# Side chains at a minibinder's interface with PTS glucose transporter subunit IIA

The starting design was a 63-residue minibinder that lay against PTS glucose transporter subunit IIA from a Scrofimicrobium species, using its first helix, a loop and two strands. Nothing here was measured in the lab: both the structures and the effects on binding were computed.

Target sequence (possibly one domain of the protein): MSRDFILEAPVRGTVSPLAQVPDRAFADEMLGPGIALDPTDTGTVTVGAPAAGLIRTIHPHAFVLQVSPKLAALVHLGIDTYRAGADQFKMLIEPGRYVNRMEPIIEWNIDRTVESKFAPWVVVTILGFHTDEMSLTPAVEYGDRVCPGQQILQLHCDQD

Starting binder: RRVKVRITKEQFRRIAEKAWAGEPLDDEELSVLPEEVRETIEFFPDNYGVEVDGDEVNLYVDV

Backbone model:
């Protein structure tokens, strides 16, 4: 039996291809295929879970959500933000917790990130993606503006 | 102090995907990493730099 999964925008922003993100590891899809969002909010925003699932790992600027046994999504906030200091982020969920779609995961002071000269791109990628078992279809077009909870990615998994 | 590690894109992809997911690295994956950087790469995938150079990557790890 094949299965379909929907990932939703964790923040408000403008849709962009991963190739335009100023980080070659993401742009070359070395952490999987996916989509980027250029956030349009200011101040402190709440980053929501893009689907229901298990929080496998969480860091101030990133988390991995296990949506199914074969599907894990990485949500990464900003570029090089591991250098930005944790005071720009507040983790709201401990690893091992099950969350619902759009449940708050991280509070992020985007203004502090931009003021500190970090690019605030949000990337959503699929870890362990296999083209012979999975296909990924954007639910939006590049340049679209999306709201939190709006569908951005559809993943189709073959059971065979 | 900063250590430079050079591995292939395929080695990095496999290692990084497991580290981000919280999965332990196996002996083959660890063998391409100098011992002094293993803790950081395995448990703090968010805490080092990555530079792409063709089919290889350079990892810059502060130890």

On binder helix 1, W20 sat in a pocket lined by target L31, H59, A62, V64, L74 and H76. Binder K9, F12, R13, V52 and V57 gathered around target M30, with K9 also forming a salt bridge to target D28. Binder D46 and N47 rested on target H61 and Y82, respectively. Each mutant was made from the best design so far, the parent, and compared with it.

## Strand 2 and the loops

G22Y/E23D/Y48F was predicted to be harmful. Binder Y22 lay against target T57, which glycine had only grazed, and D23 formed a salt bridge with target R56. Position 48 stayed marginally in touch with target Y82. These apparent gains did not explain the loss, and the starting design remained the parent.

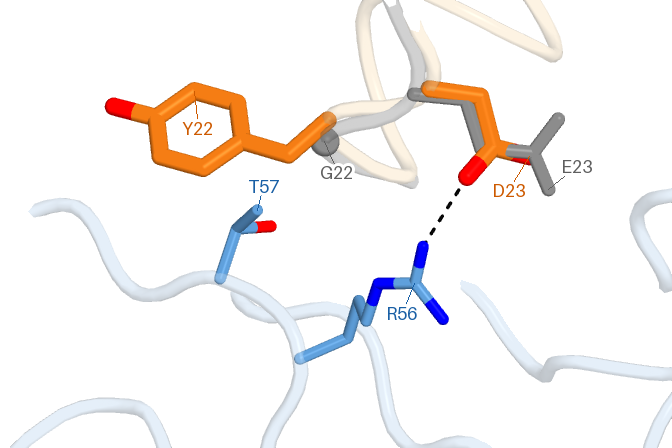
G22Y and E23D beside target R56 and T57, with old side chains in gray, new ones in orange and target residues in blue. Dashes in these pictures mark polar contacts in a single prediction; the text goes by what most predictions agree on, which may be fewer bonds.

The prediction for G22H/N47I/V52E was severely harmful. The complex could not be modelled with confidence, so there were no new contacts to read. Binder V52 had rested on target R24 and M30, and a carboxylate may have been unwelcome beside that methionine and the nearby target D28. The other substitutions, next to target T57 and Y82, could also have been responsible.

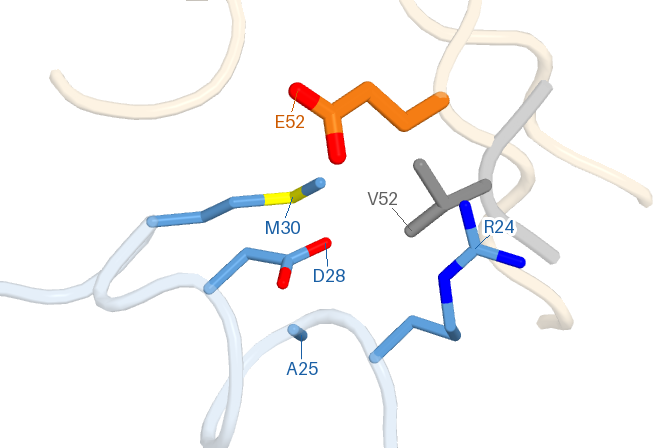
V52E with target R24, A25, D28 and M30.

V50I was predicted to be helpful and became the parent. The valine on binder strand 2 had made no consistent target contact, whereas isoleucine just reached target A25 and M30. Binder F12 also settled against A25. The extra methylene probably filled out this nonpolar cluster.

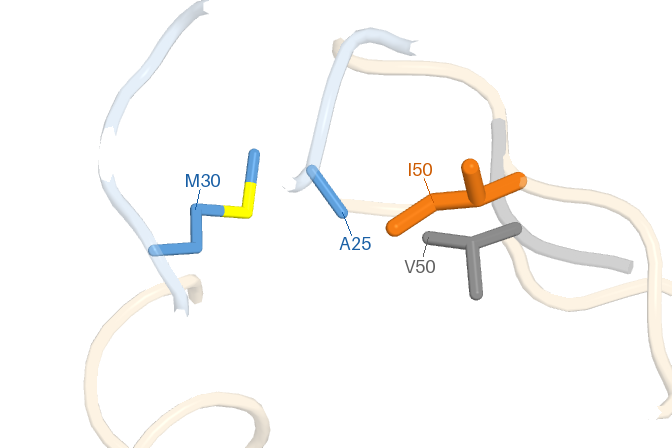
V50I beside target A25 and M30.

N47R came out as harmful in the prediction. The binder's loop asparagine had lain against target Y82, but arginine only brushed it, although binder I50 moved onto target A25. Arginine can stack on an aromatic ring, but in this mutant it apparently failed to settle there.

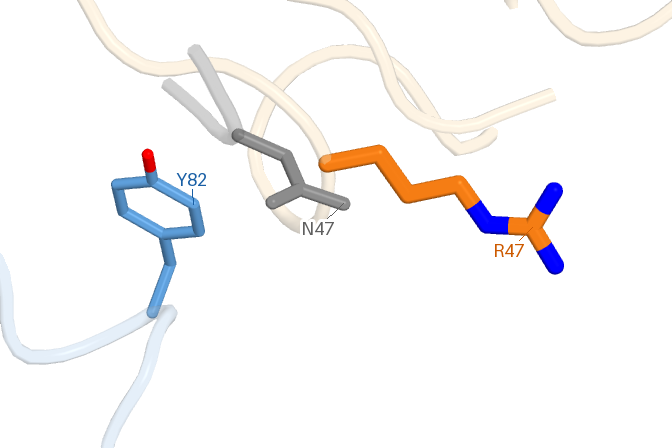
N47R beside target Y82.

## The pocket and its rim

For W20F/N47F/V52G, the predicted effect was strongly harmful. Binder F20 kept target L31, L74 and H76 and the backbone hydrogen bond to target T57, but no longer reached H59, A62 or V64. F47 still rested on target Y82. G52 traded packing on target R24 for a backbone hydrogen bond, and binder K9 ended up near that same positive charge. An underfilled pocket was a plausible cause, though not an isolated one.

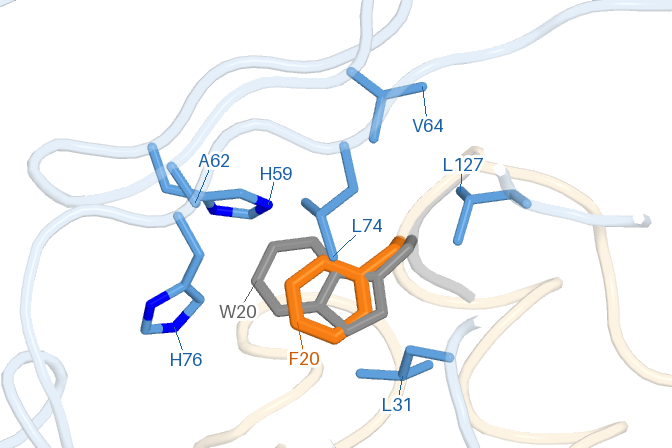
W20F among target L31, H59, A62, V64, L74, H76 and L127.

D26S was predicted to be harmless, making no real difference. Neither side chain at this binder loop position held a lasting contact with the target, so the charge probably had little to do at the interface. The V50I design stayed as parent.

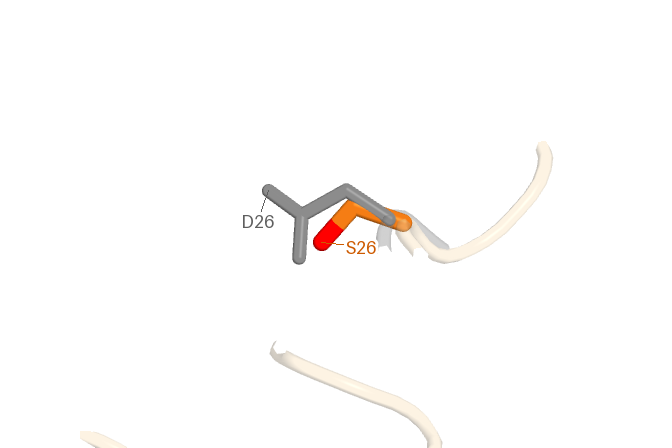
D26S, with no target residue close enough to draw.

A harmful effect was predicted for A21Y/D46S/V52G. Binder Y21 kept the backbone hydrogen bond to target R56 and added packing on R56, A72 and L127. However, the parent's D46 had hydrogen-bonded to target H61 and H76 and leaned on H61 and Y82, and serine kept only the H61 bond. G52 nearly let go of target R24, and binder E17 lost its bond to the target G128 backbone. These losses seemingly outweighed both the tyrosine's contacts and the packing binder I50 gained on target A25.

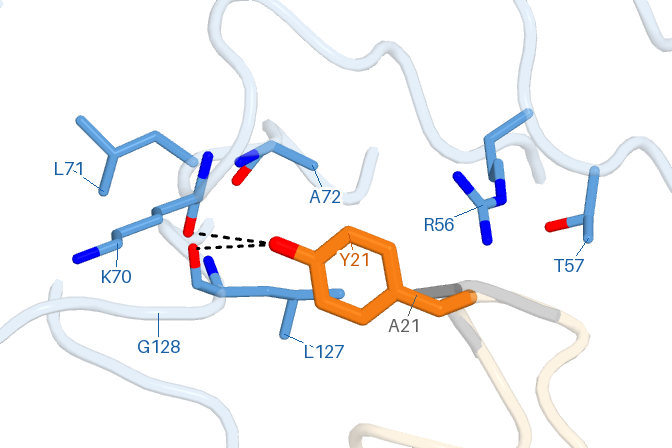
A21Y with target R56, T57, K70, L71, A72, L127 and G128.

G22T by itself was predicted to be harmful. Threonine gained a hydrogen bond to target T57, while binder P45 came away from target H59. Glycine allows backbone angles that other residues resist, so the loop after binder helix 1 may have needed that freedom more than an extra contact. That would fit the tyrosine and histidine mutants too.

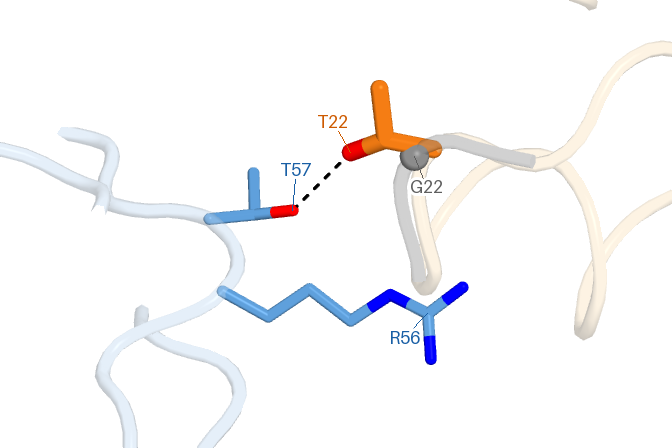
G22T beside target R56 and T57.

F12Y/D46E/V52M was harmless by prediction, roughly level with the parent, and was not kept. Binder E46 preserved the hydrogen bonds to target H61 and H76, and M52 spread from target R24 onto A25 and M30. Against that, Y12 held M30 but lost A25, and binder P45, N47 and V57 came off target H59, Y82 and M30, respectively. Gains and losses may have cancelled.

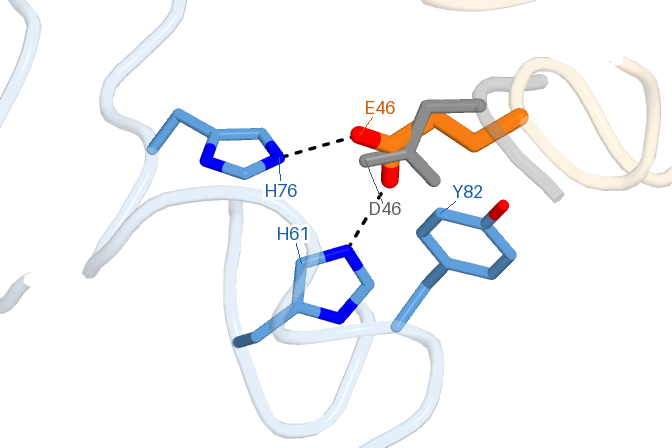
D46E with target H61, H76 and Y82.

On its own, D46S was predicted to be very harmful. The binder shifted, and serine hydrogen-bonded to target T57 and, through the backbone, H61, while touching A62. The aspartate's contacts with target H76 and Y82 were gone. Binder F12 left target A25, and E17 and W20 lost their bonds to target G128 and T57, despite new binder contacts at target R56 and Y82.

A carboxylate spanning both histidines, which glutamate could also supply, probably helped position the binder. The contacts left it unclear why the earlier triple mutant containing D46S had suffered less.

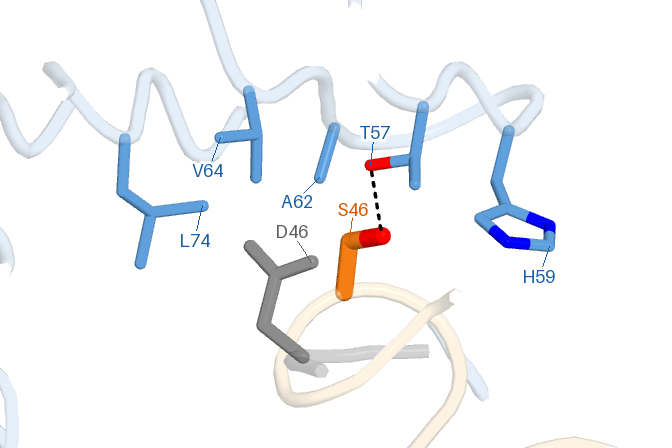
D46S with target T57, H59, A62, V64 and L74, the old binder overlaid on the new pose.

## Helix 1 and the Y82 edge

W20V was predicted to be badly harmful. The binder adopted a different pose, with V20 outside the pocket, against target L71 and L127 and making a backbone hydrogen bond to target Q66. Valine is nonpolar, but was presumably much too small to replace an indole ring.

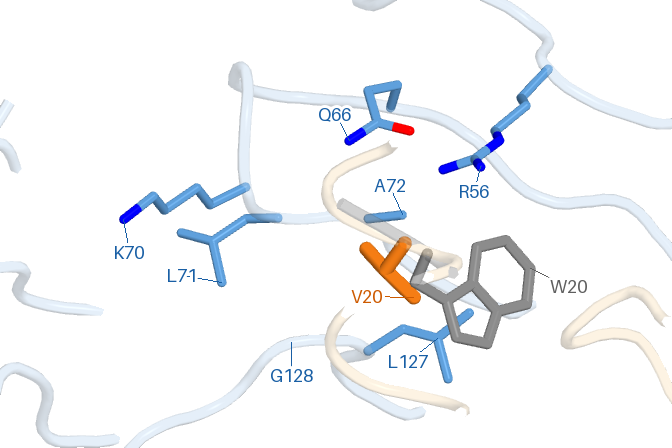
W20V with target R56, Q66, K70, L71, A72, L127 and G128, the old binder overlaid on the new pose.

The calculations marked F12L/G22T/N47L as harmful. Here too the binder docked differently. L12 left target A25 and M30, L47 left target Y82, and both landed on target L31, while T22 made no stable contact. G22T had already been unfavorable alone, so the leucines could not be judged separately.

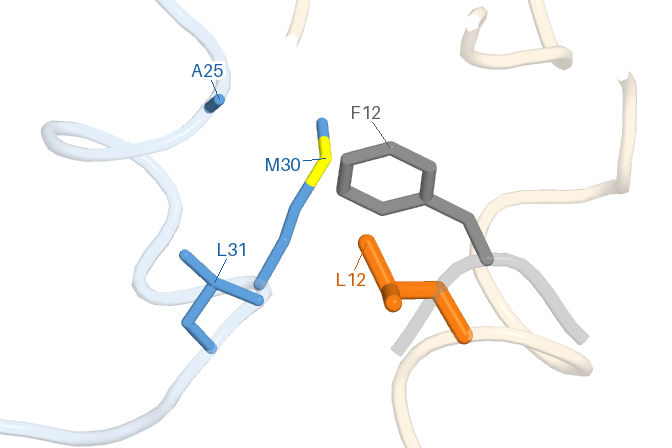
F12L with target A25, M30 and L31.

W20Y was also predicted to be harmful. Tyrosine stayed in the pocket, keeping target L31, V64, L74 and H76 and the backbone bond to T57, but fell short of H59 and A62. Together with the phenylalanine and valine mutants, this suggested that the pocket favored the full breadth of tryptophan.

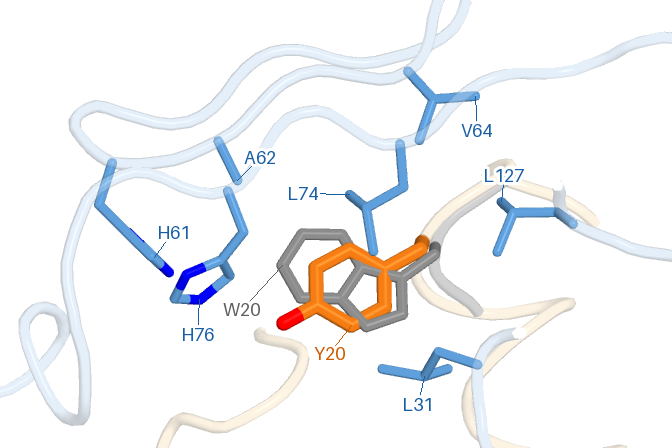
W20Y among target L31, H61, A62, V64, L74, H76 and L127.

E29D/F43N/N47R was predicted to be helpful, and all three substitutions entered the parent. Position 29 on binder helix 2 remained away from the target, and position 43 on helix 3 still only skimmed target H59. This time R47 lay properly against target Y82, and binder D62 gained a hydrogen bond to that tyrosine. Since N47R alone had been unfavorable, its companions may have changed how the loop sat, but no single substitution could be credited.

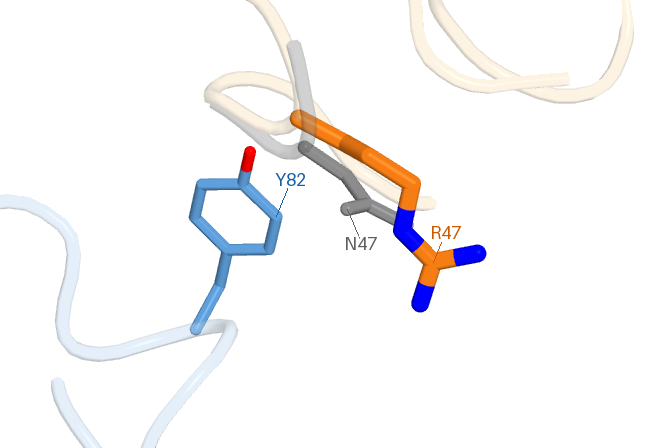
N47R, within the triple mutant, beside target Y82.

The prediction for A16G was helpful, so it was carried forward. Both alanine and glycine at this binder position only grazed target L31. Binder R13 gained packing on L31, while W20 lost it and P45 left target H59. Glycine usually destabilizes a helix, but removing the methyl may have let helix 1 seat differently. The contacts did not clearly account for the gain.

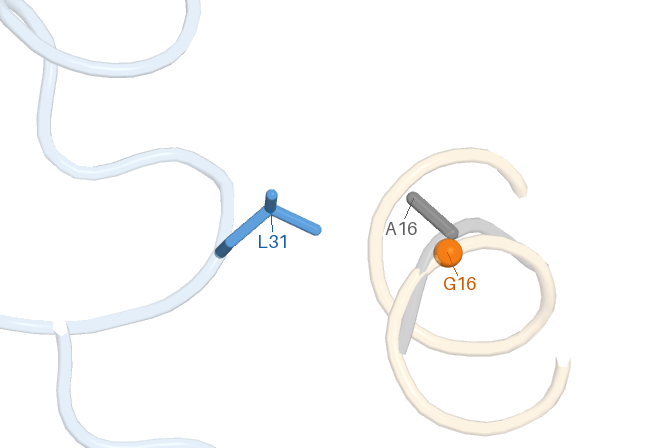
A16G beside target L31.

E17Q was predicted to be harmless, with no appreciable change, and was not adopted. Binder Q17 kept the packing on target L127 and hydrogen-bonded to the backbone of target L31 instead of G128. A polar side chain of this length seemed sufficient, with or without a charge.

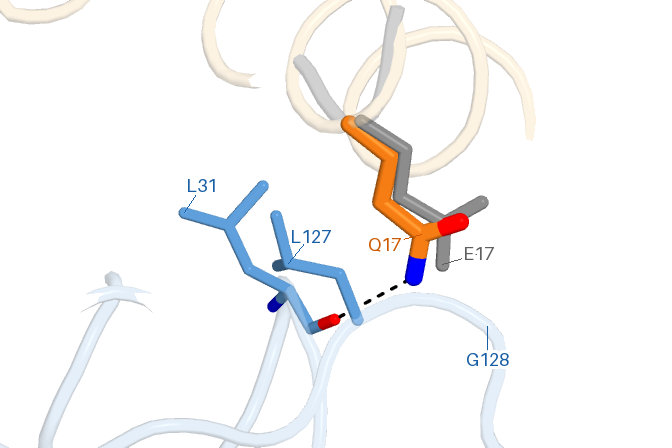
E17Q with target L31, L127 and G128.

## The interface as a whole

The best design carried A16G/E29D/F43N/N47R/V50I. It was predicted to bind far better than the starting design, with a confidently modelled interface.

Final binder: RRVKVRITKEQFRRIGEKAWAGEPLDDEDLSVLPEEVRETIENFPDRYGIEVDGDEVNLYVDV

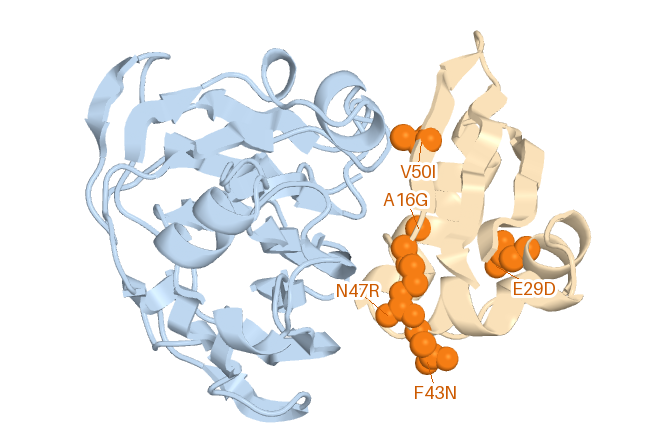
The final complex, with the target in pale blue, the binder in pale orange and side chains that differ from the start as orange spheres.

The predictions favored two main anchors: tryptophan at binder position 20, filling the pocket of target H59, A62, V64, L74 and H76, and a carboxylate at 46, bonding to target H61 and H76. Around target R24, A25 and M30, they favored a nonpolar cluster of binder F12, I50, V52 and V57.

At the rim, the preferred design placed binder R13 and E17 against the backbone of target F129 and G128, and binder E23 in a salt bridge with target R56. Binder R47 and D62 met target Y82, although arginine was favored only alongside E29D/F43N. Glycine was preferred at both 16 and 22.

The changes to avoid, by these predictions, were a smaller side chain at binder position 20, serine at 46 and replacing G22. Glycine or glutamate at 52 was also suspect, though each appeared only in combined mutants.